# Fitting a minibinder to a PucR family regulator

The target is a PucR family transcriptional regulator from Thermomonosporaceae, and the sequence used here may represent just one of its domains.

Target sequence: MQPELDQFLADRIDEITAEVTGEIAARVPVYAHLRATEILNVVRDALAVYAGACEASAVLPVFRALGAGEACAGQDVRHLESALRTGARVLVRRTASAAARLYPPTAEYITVMETAFIAEGELVGAAVDGHRRAMRPAVASRLSSLLSGN

Starting design, a 69-residue minibinder: MKIEILLKYYEKLKKIASKEELIFIELYIYKVSNGKATKRIRDTFVDYAYFLIEEYDLDEKEYEELLNI

Here is the predicted structure of the unmutated complex.
């Protein structure tokens, strides 16, 4: 648990979300129209995990749902993964910078960086997994749902 | 030998990365110099090295020695 790190990042949530949005829009053309308001809560959930304030297991369903939603919208998983990794690099950068300011070169800094890289892998993996699951057996299942009106 | 590799890449990264981005390599050099570098710490440092390579669009081949530390 890193309560100072969590608060430091939370205080900057709007700035961080804007940076994530801008980087994704710049690097992943299919997301050029992404708006910060669309991802604010996802970024907040991710940062809580990066800071060690929240276990990744608590937010994996959110990231799986994100992936499933993109699959249902017809988004290629490769573009989604590129966007997620682009956003993750911003979060790693912000987390590393915050840790450097809050924790002088110590074992705590190493723990923060380890947590950040584990979080990146778990959250991106959950979203990709959610996308994959929504594709299988997706066409038949979606047609059935549409025909039933549910 | 390990420390010599780290110092070589530290000097290269000093010309590219910000002061804050150099903290991990400085800390890892300290850990290696004092016989306190564990596998966990090395693996995390290598993850960070990959992060810097991607951040600055560096050549992985040029940094191969560092990535295999």
């Amino acid at each position: 648990m890193q309560p100072e790190l969590d608060q430091f990042l939370a205080d900057r949530i709007d700035e961080i979300t804007a940076e994530v949005t801008g980087e994704i829009a710049a690097r992943v053309p299919v997301y050029a129209h992404l708006r910060a308001t669309e991802i604010l809560n996802v970024v907040r959930d991710a940062l809580a995990v990066y800071a060690g304030a929240c276990e990744a297991s608590a937010v994996l369903p959110v990231f799986r749902a994100l992936g499933a939603g993109e699959a249902c919208a017809g988004q290629d998983v490769r573009h989604l993964e590129s966007a997620l990794r682009t956003g993750a690099r911003v979060l790693v950068r912000r987390t590393a910078s915050a840790a450097a300011r809050l924790y002088p070169p110590t074992a705590e800094y190493i723990t923060v960086m380890e947590t950040a890289f584990i979080a990146e892998g778990e959250l991106v993996g959950a979203a990709v997994d959610g996308h994959r699951r929504a594709m299988r057996p997706a066409v038949a299942s979606r047609l059935s749902s549409l025909l039933s009106g549910n | 030998m390990k420390i010599e590799i780290l110092l070589k890449y530290y000097e290269k990264l000093k010309k590219i990365a910000s002061k804050e981005e150099l903290i991990f390599i400085e800390l890892y050099i300290y850990k290696v110099s004092n016989g306190k570098a564990t596998k966990r710490i090395r693996d995390t440092f290598v993850d960070y090295a990959y992060f810097l390579i991607e951040e600055y669009d560096l050549d992985e081949k040029e940094y191969e020695e560092l990535l295999n530390i």

The site is mostly helical. It includes the target's basic R89 and R93, its acidic E114, a loop carrying P105 and T106, and a largely nonpolar surface formed by V92, A100, Y109, I110, M113 and F117. The binder faces it with its second and third helices.

All structures and outcomes here are a model's predictions, untested by experiment. Each variant is built from and compared with the reference, the best design up to that point.

## The edges of the interface

The first variant combines E20S and I23L. The binder's E20 hydrogen-bonds to the target's S97 and touches A100, while its I23 rests against A100 and Y109. Computed binding goes down. The binder adopts a different pose, with S20 against the target's R89 and V92, and L23 against M113. Losing the original contacts may let it slip, though either replacement could be responsible.

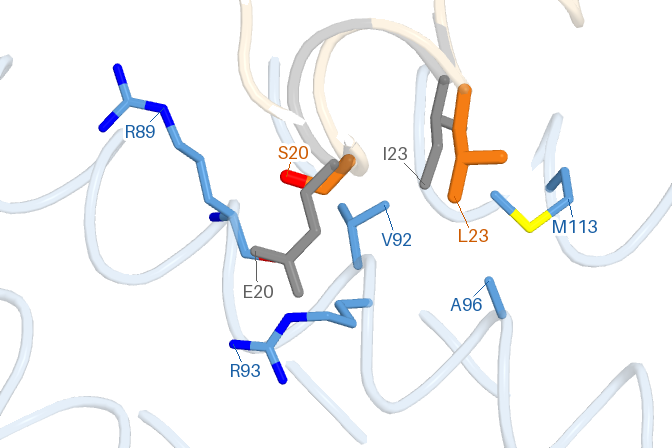
E20S and I23L near target R89, V92 and M113, with the old binder laid onto the new pose; in close-ups, old side chains are gray, new ones orange and target residues blue. Throughout, dashed lines are the polar contacts of just the one model drawn; the discussion ignores those that don't recur across predictions.

E21L and E54D alter two peripheral binder residues: E21 has no steady partner, and E54 only grazes the target's R89. This pair is favored by the calculation and becomes the reference. L21 lies against the target's R93, D54 forms a salt bridge with R89, and the binder's R40 gains a hydrogen bond to T111. Arginine offers both a hydrocarbon stem and a charged tip, and the pair plausibly exploits one of each.

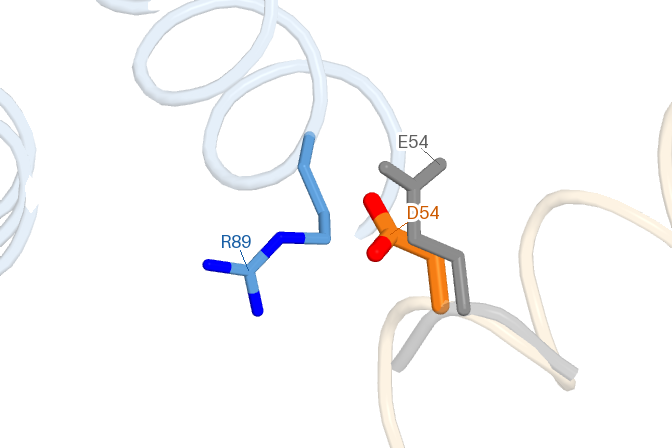
E54D beside the target's R89.

## The nonpolar center and its borders

F24K and F51M exchange two of the binder's aromatic rings. F24 covers the target's Y109, I110 and M113, and F51 sits among R89, V92, R93 and F117. By the model, this variant is far less likely to bind. No reliable pose emerges, perhaps because a charge lands on nonpolar surface just as a broad ring is lost elsewhere.

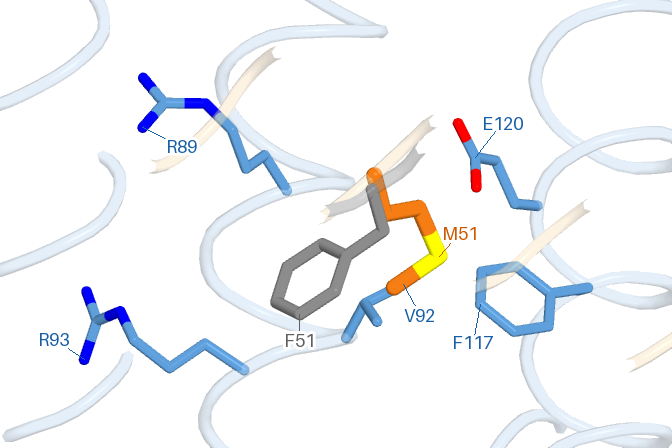
F51M laid onto the earlier pose, among target R89, V92, R93 and F117.

Next come L27Y and D57E. The binder's L27 meets the target's P105, Y109 and I110, whereas D57, in a binder loop, scarcely reaches R27. The pair is predicted to be strongly deleterious. The model cannot place the binder with confidence. Tyrosine may be too bulky here, although D57E is not tested separately.

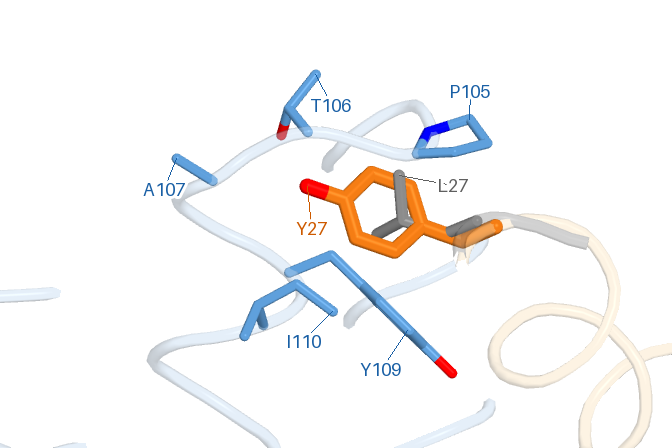
L27Y near target P105, Y109 and I110.

L27M changes the same leucine, this time with Y48T, at a binder tyrosine lying on the target's M113 and F117. Computed binding falls steeply, and the pose is again uncertain. Threonine probably cannot cover what the ring did, and flexible methionine may add to the cost.

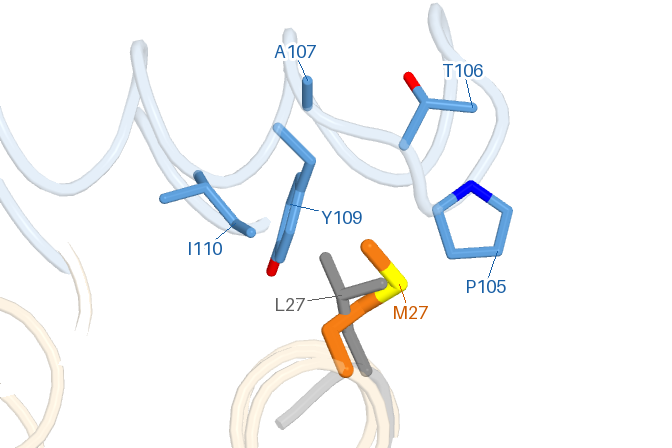
L27M near target P105, Y109 and I110.

R40H and E55Y both replace charged residues. The binder's R40 pairs with the target's E114 and hydrogen-bonds to T111, while its E55 pairs with R89 and R93. The calculation heavily disfavors the variant and finds no dependable pose. Neither mostly neutral histidine nor tyrosine is likely to maintain those salt bridges.

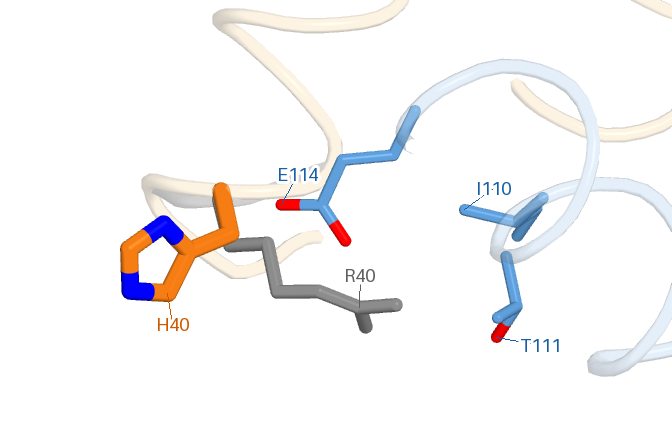
R40H laid onto the earlier pose, near target T111 and E114.

In E20N with F51L, the binder changes its hydrogen-bonding partner for the target's S97, which also touches A100, and its ring between R89, V92, R93 and F117. Binding becomes much less likely in the model, with no convincing placement. Leucine may underfill the space, or the lost charge at position 20 may matter.

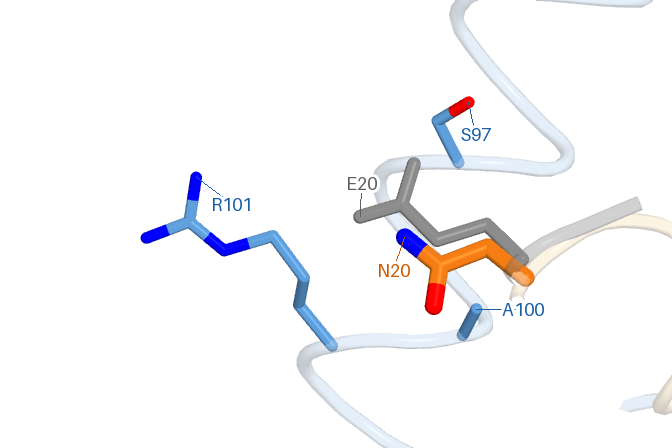
E20N laid onto the earlier pose, near target S97, A100 and R101.

D47M and F51Q replace two binder residues that share the target's F117, with F51 also reaching R89, V92 and R93. The predicted effect is severely deleterious, leaving the pose unresolved. Polar glutamine seems a poor substitute for phenylalanine. Every replacement of F51 so far has had a companion, however, so the ring's importance remains an inference.

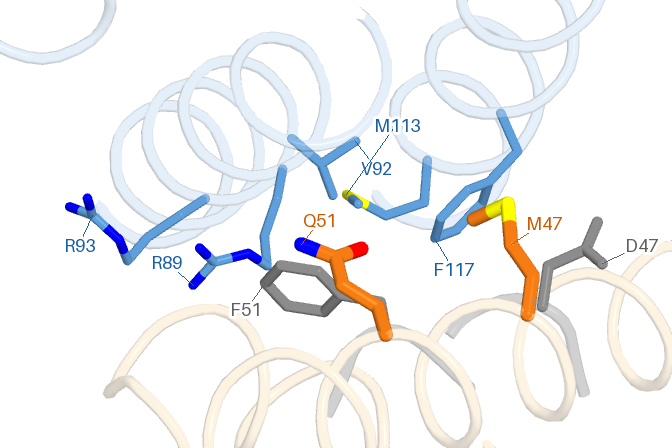
F51Q and D47M laid onto the earlier pose, near target R89, R93 and F117.

## Along the second helix and across to the third

Y30K acts alone, at a binder position with no steady target contact. Computed binding goes up, and the variant becomes the reference. K30 has no steady contact either, but the binder's I23 now reaches the target's P105 and its K31 reaches I110, while R40 loses the hydrogen bond to T111. The benefit seems indirect, perhaps a small adjustment in how the helix sits.

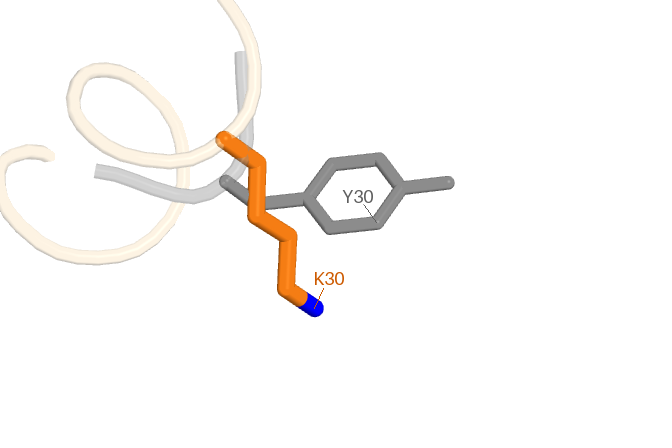
Y30K, with no target residue close enough to be drawn.

I23V and D47G shorten two binder side chains: I23 touches the target's A100, P105 and Y109, and D47 touches F117. The variant is strongly disfavored by the calculation, which settles on no clear pose. Both replacements remove contact surface, and glycine also tends to destabilize a helix.

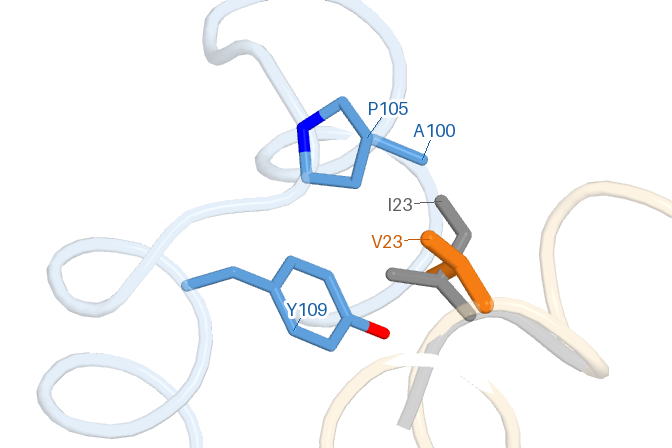
I23V laid onto the earlier pose, near target A100, P105 and Y109.

F24L changes only the binder ring lying over the target's Y109, I110 and M113. The model rates binding far less likely and offers no trustworthy pose. Nonpolar character alone is evidently insufficient, and leucine's short, forked shape may fit this patch poorly.

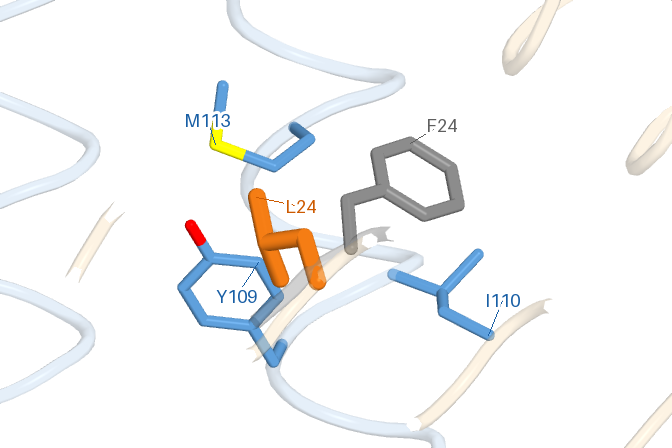
F24L laid onto the earlier pose, near target Y109, I110 and M113.

On the third helix, I41T and T44V replace the binder's I41, which touches the target's I110, and T44, which touches M113 and E114. Computed binding drops sharply. T41 hardly reaches I110, and V44 keeps E114 but loses M113. Thinner coverage of the nonpolar center is a plausible cause.

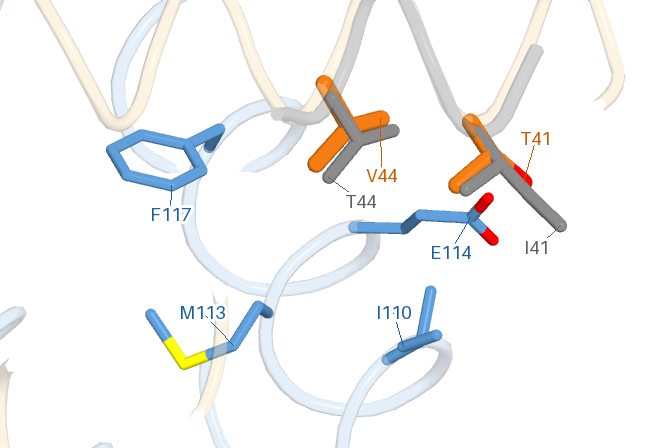
T44V and I41T near target I110, M113 and E114.

N34K alters a binder residue with no regular partner on the target. It is predicted to be neutral, so the reference keeps N34. The lysine finds no lasting contact either, which fits the lack of effect.

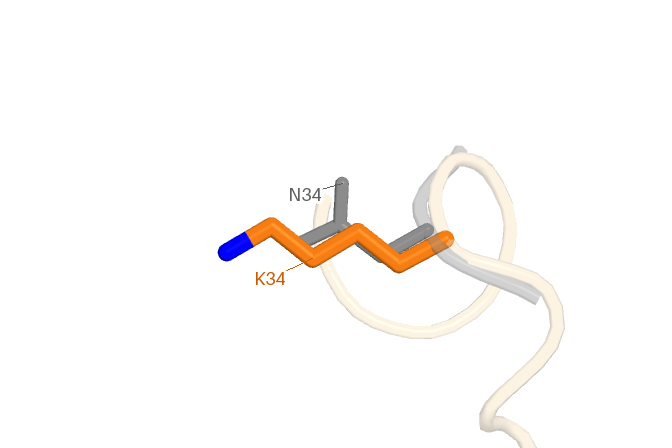
N34K, with no target residue close enough to be drawn.

## From the proline loop to the charged flanks

I23Y is paired with D54L. The binder's I23 nestles against the target's A100, P105 and Y109, and D54 now simply rests against R89. The calculation disfavors this variant by a wide margin and yields no credible pose. Tyrosine may crowd the space by the loop, while leucine removes a negative charge beside an arginine.

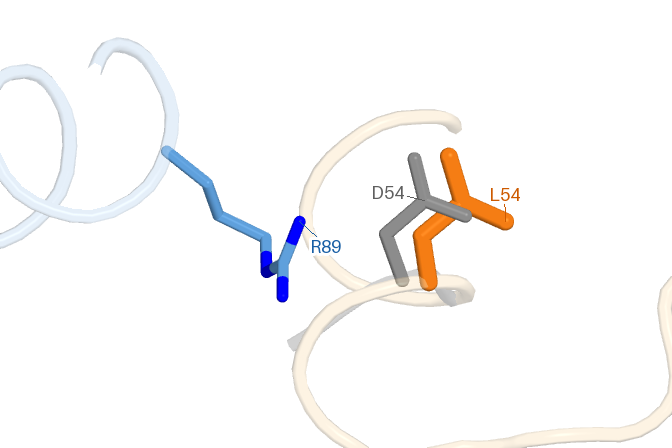
D54L laid onto the earlier pose, beside target R89.

L27I swaps a binder leucine, currently touching the target's P105, T106, Y109 and I110, for its isomer. The replacement is predicted to be beneficial and is carried forward. I27 keeps these contacts except T106, so added contact does not explain the gain. Branching nearer the backbone may fit better than leucine, or than the tyrosine and methionine tried in pairs.

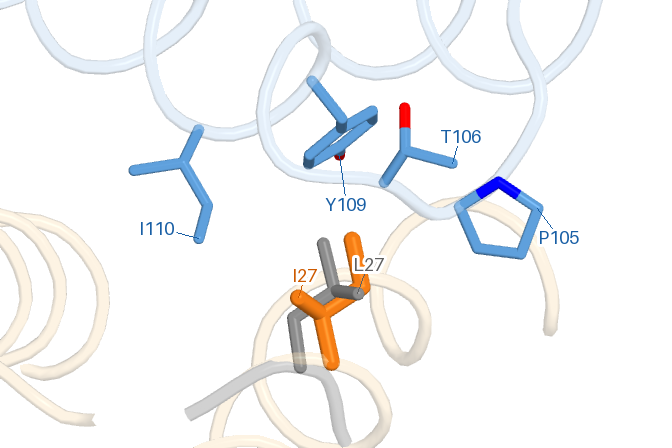
L27I near target P105, T106, Y109 and I110.

E20D and D47K come together. The binder's E20 hydrogen-bonds to the target's S97 and touches A100, and D47 lies against F117. The model finds this variant more likely to bind, making it the reference. D20 still touches S97 and A100 without the hydrogen bond, and K47 stays on F117. Aspartate preserves the charge that serine and asparagine lacked, and lysine's long stem may suit an aromatic neighbor, but their contributions cannot be separated.

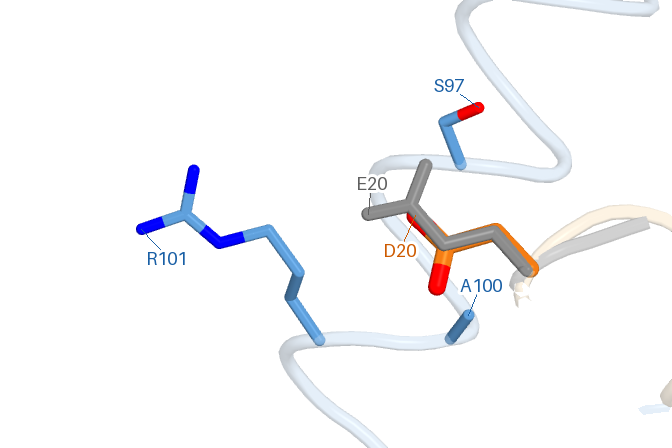
E20D near target S97, A100 and R101.

Y48R and E55Y replace the binder's ring on the target's M113 and F117 and its glutamate, now salt-bridged to R93. Computed binding declines greatly, and the binder's position is uncertain. Putting a charge on nonpolar surface and breaking an ion pair could each contribute.

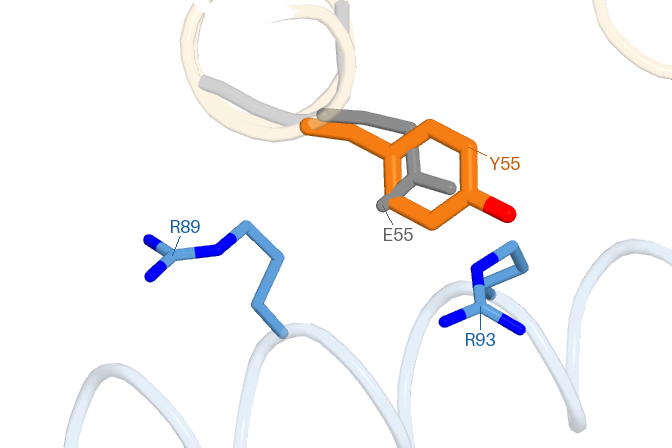
E55Y laid onto the earlier pose, near target R89 and R93.

F24M accompanies I41Q. The binder's F24 spans the target's Y109, I110 and M113, and I41 touches I110. The calculation favors the pair, which enters the reference. M24 and Q41 keep all these contacts, and the binder's T44 gains I110. Unbranched methionine may follow the surface in a way leucine cannot, while staying uncharged, unlike lysine. Glutamine may reach I110 better than short threonine. Neither can be credited alone.

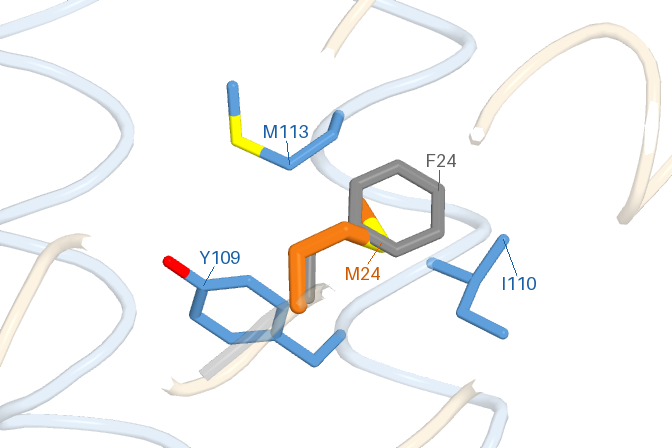
F24M against target Y109, I110 and M113.

R40D reverses the charge of the binder residue that forms a salt bridge with the target's E114. It is predicted to be highly deleterious. The pose shifts and D40 has no steady contact, consistent with attraction to E114 turning into repulsion.

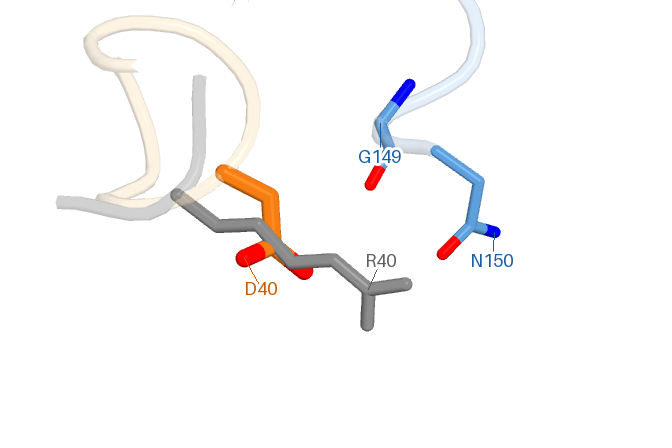
R40D with the old binder laid onto the new pose, near target G149 and N150.

## What this target wants from a binder

The best design is the reference made with F24M and I41Q, which also carries E20D, E21L, L27I, Y30K, D47K and E54D. By the model, it is far more likely to bind than the starting design, and its interface is confidently predicted.

Final sequence: MKIEILLKYYEKLKKIASKDLLIMIEIYIKKVSNGKATKRQRDTFVKYAYFLIDEYDLDEKEYEELLNI

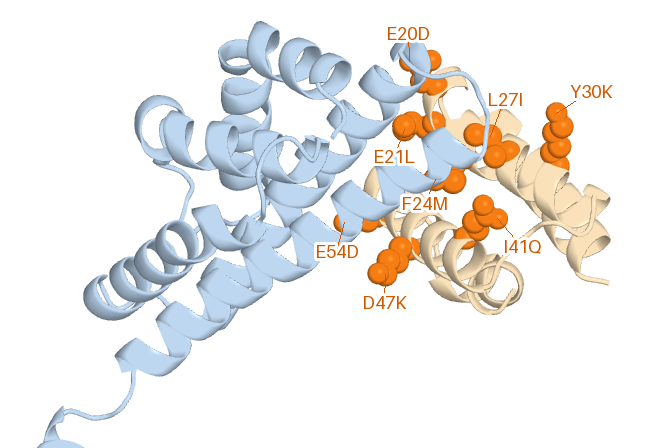
The final complex, with the target pale blue, the binder pale orange and side chains that differ from the start as orange spheres.

The predictions favor closely fitted nonpolar side chains on the binder's second helix: isoleucines at 23 and 27 by the target's P105 and Y109, and methionine or phenylalanine at 24 over Y109, I110 and M113. On the third helix, they favor keeping Y48 and F51 around the target's F117, supported by Q41, T44 and K47, although this evidence comes from paired replacements.

At the flanks, the model prefers complementary charges: binder R40 opposite the target's E114, and D54 and E55 opposite R89 and R93. The favored design also places its L21 against R93, a small acidic residue at 20 beside A100, and lysine at 30, away from direct contact.

The clearest things to avoid, according to the calculation, are leucine at binder position 24 and aspartate at 40. Paired variants also caution against bulky rings at 23 or 27, glycine at 47, giving up the aromatics at 48 and 51, and removing the acidic side chains that face the target's arginines.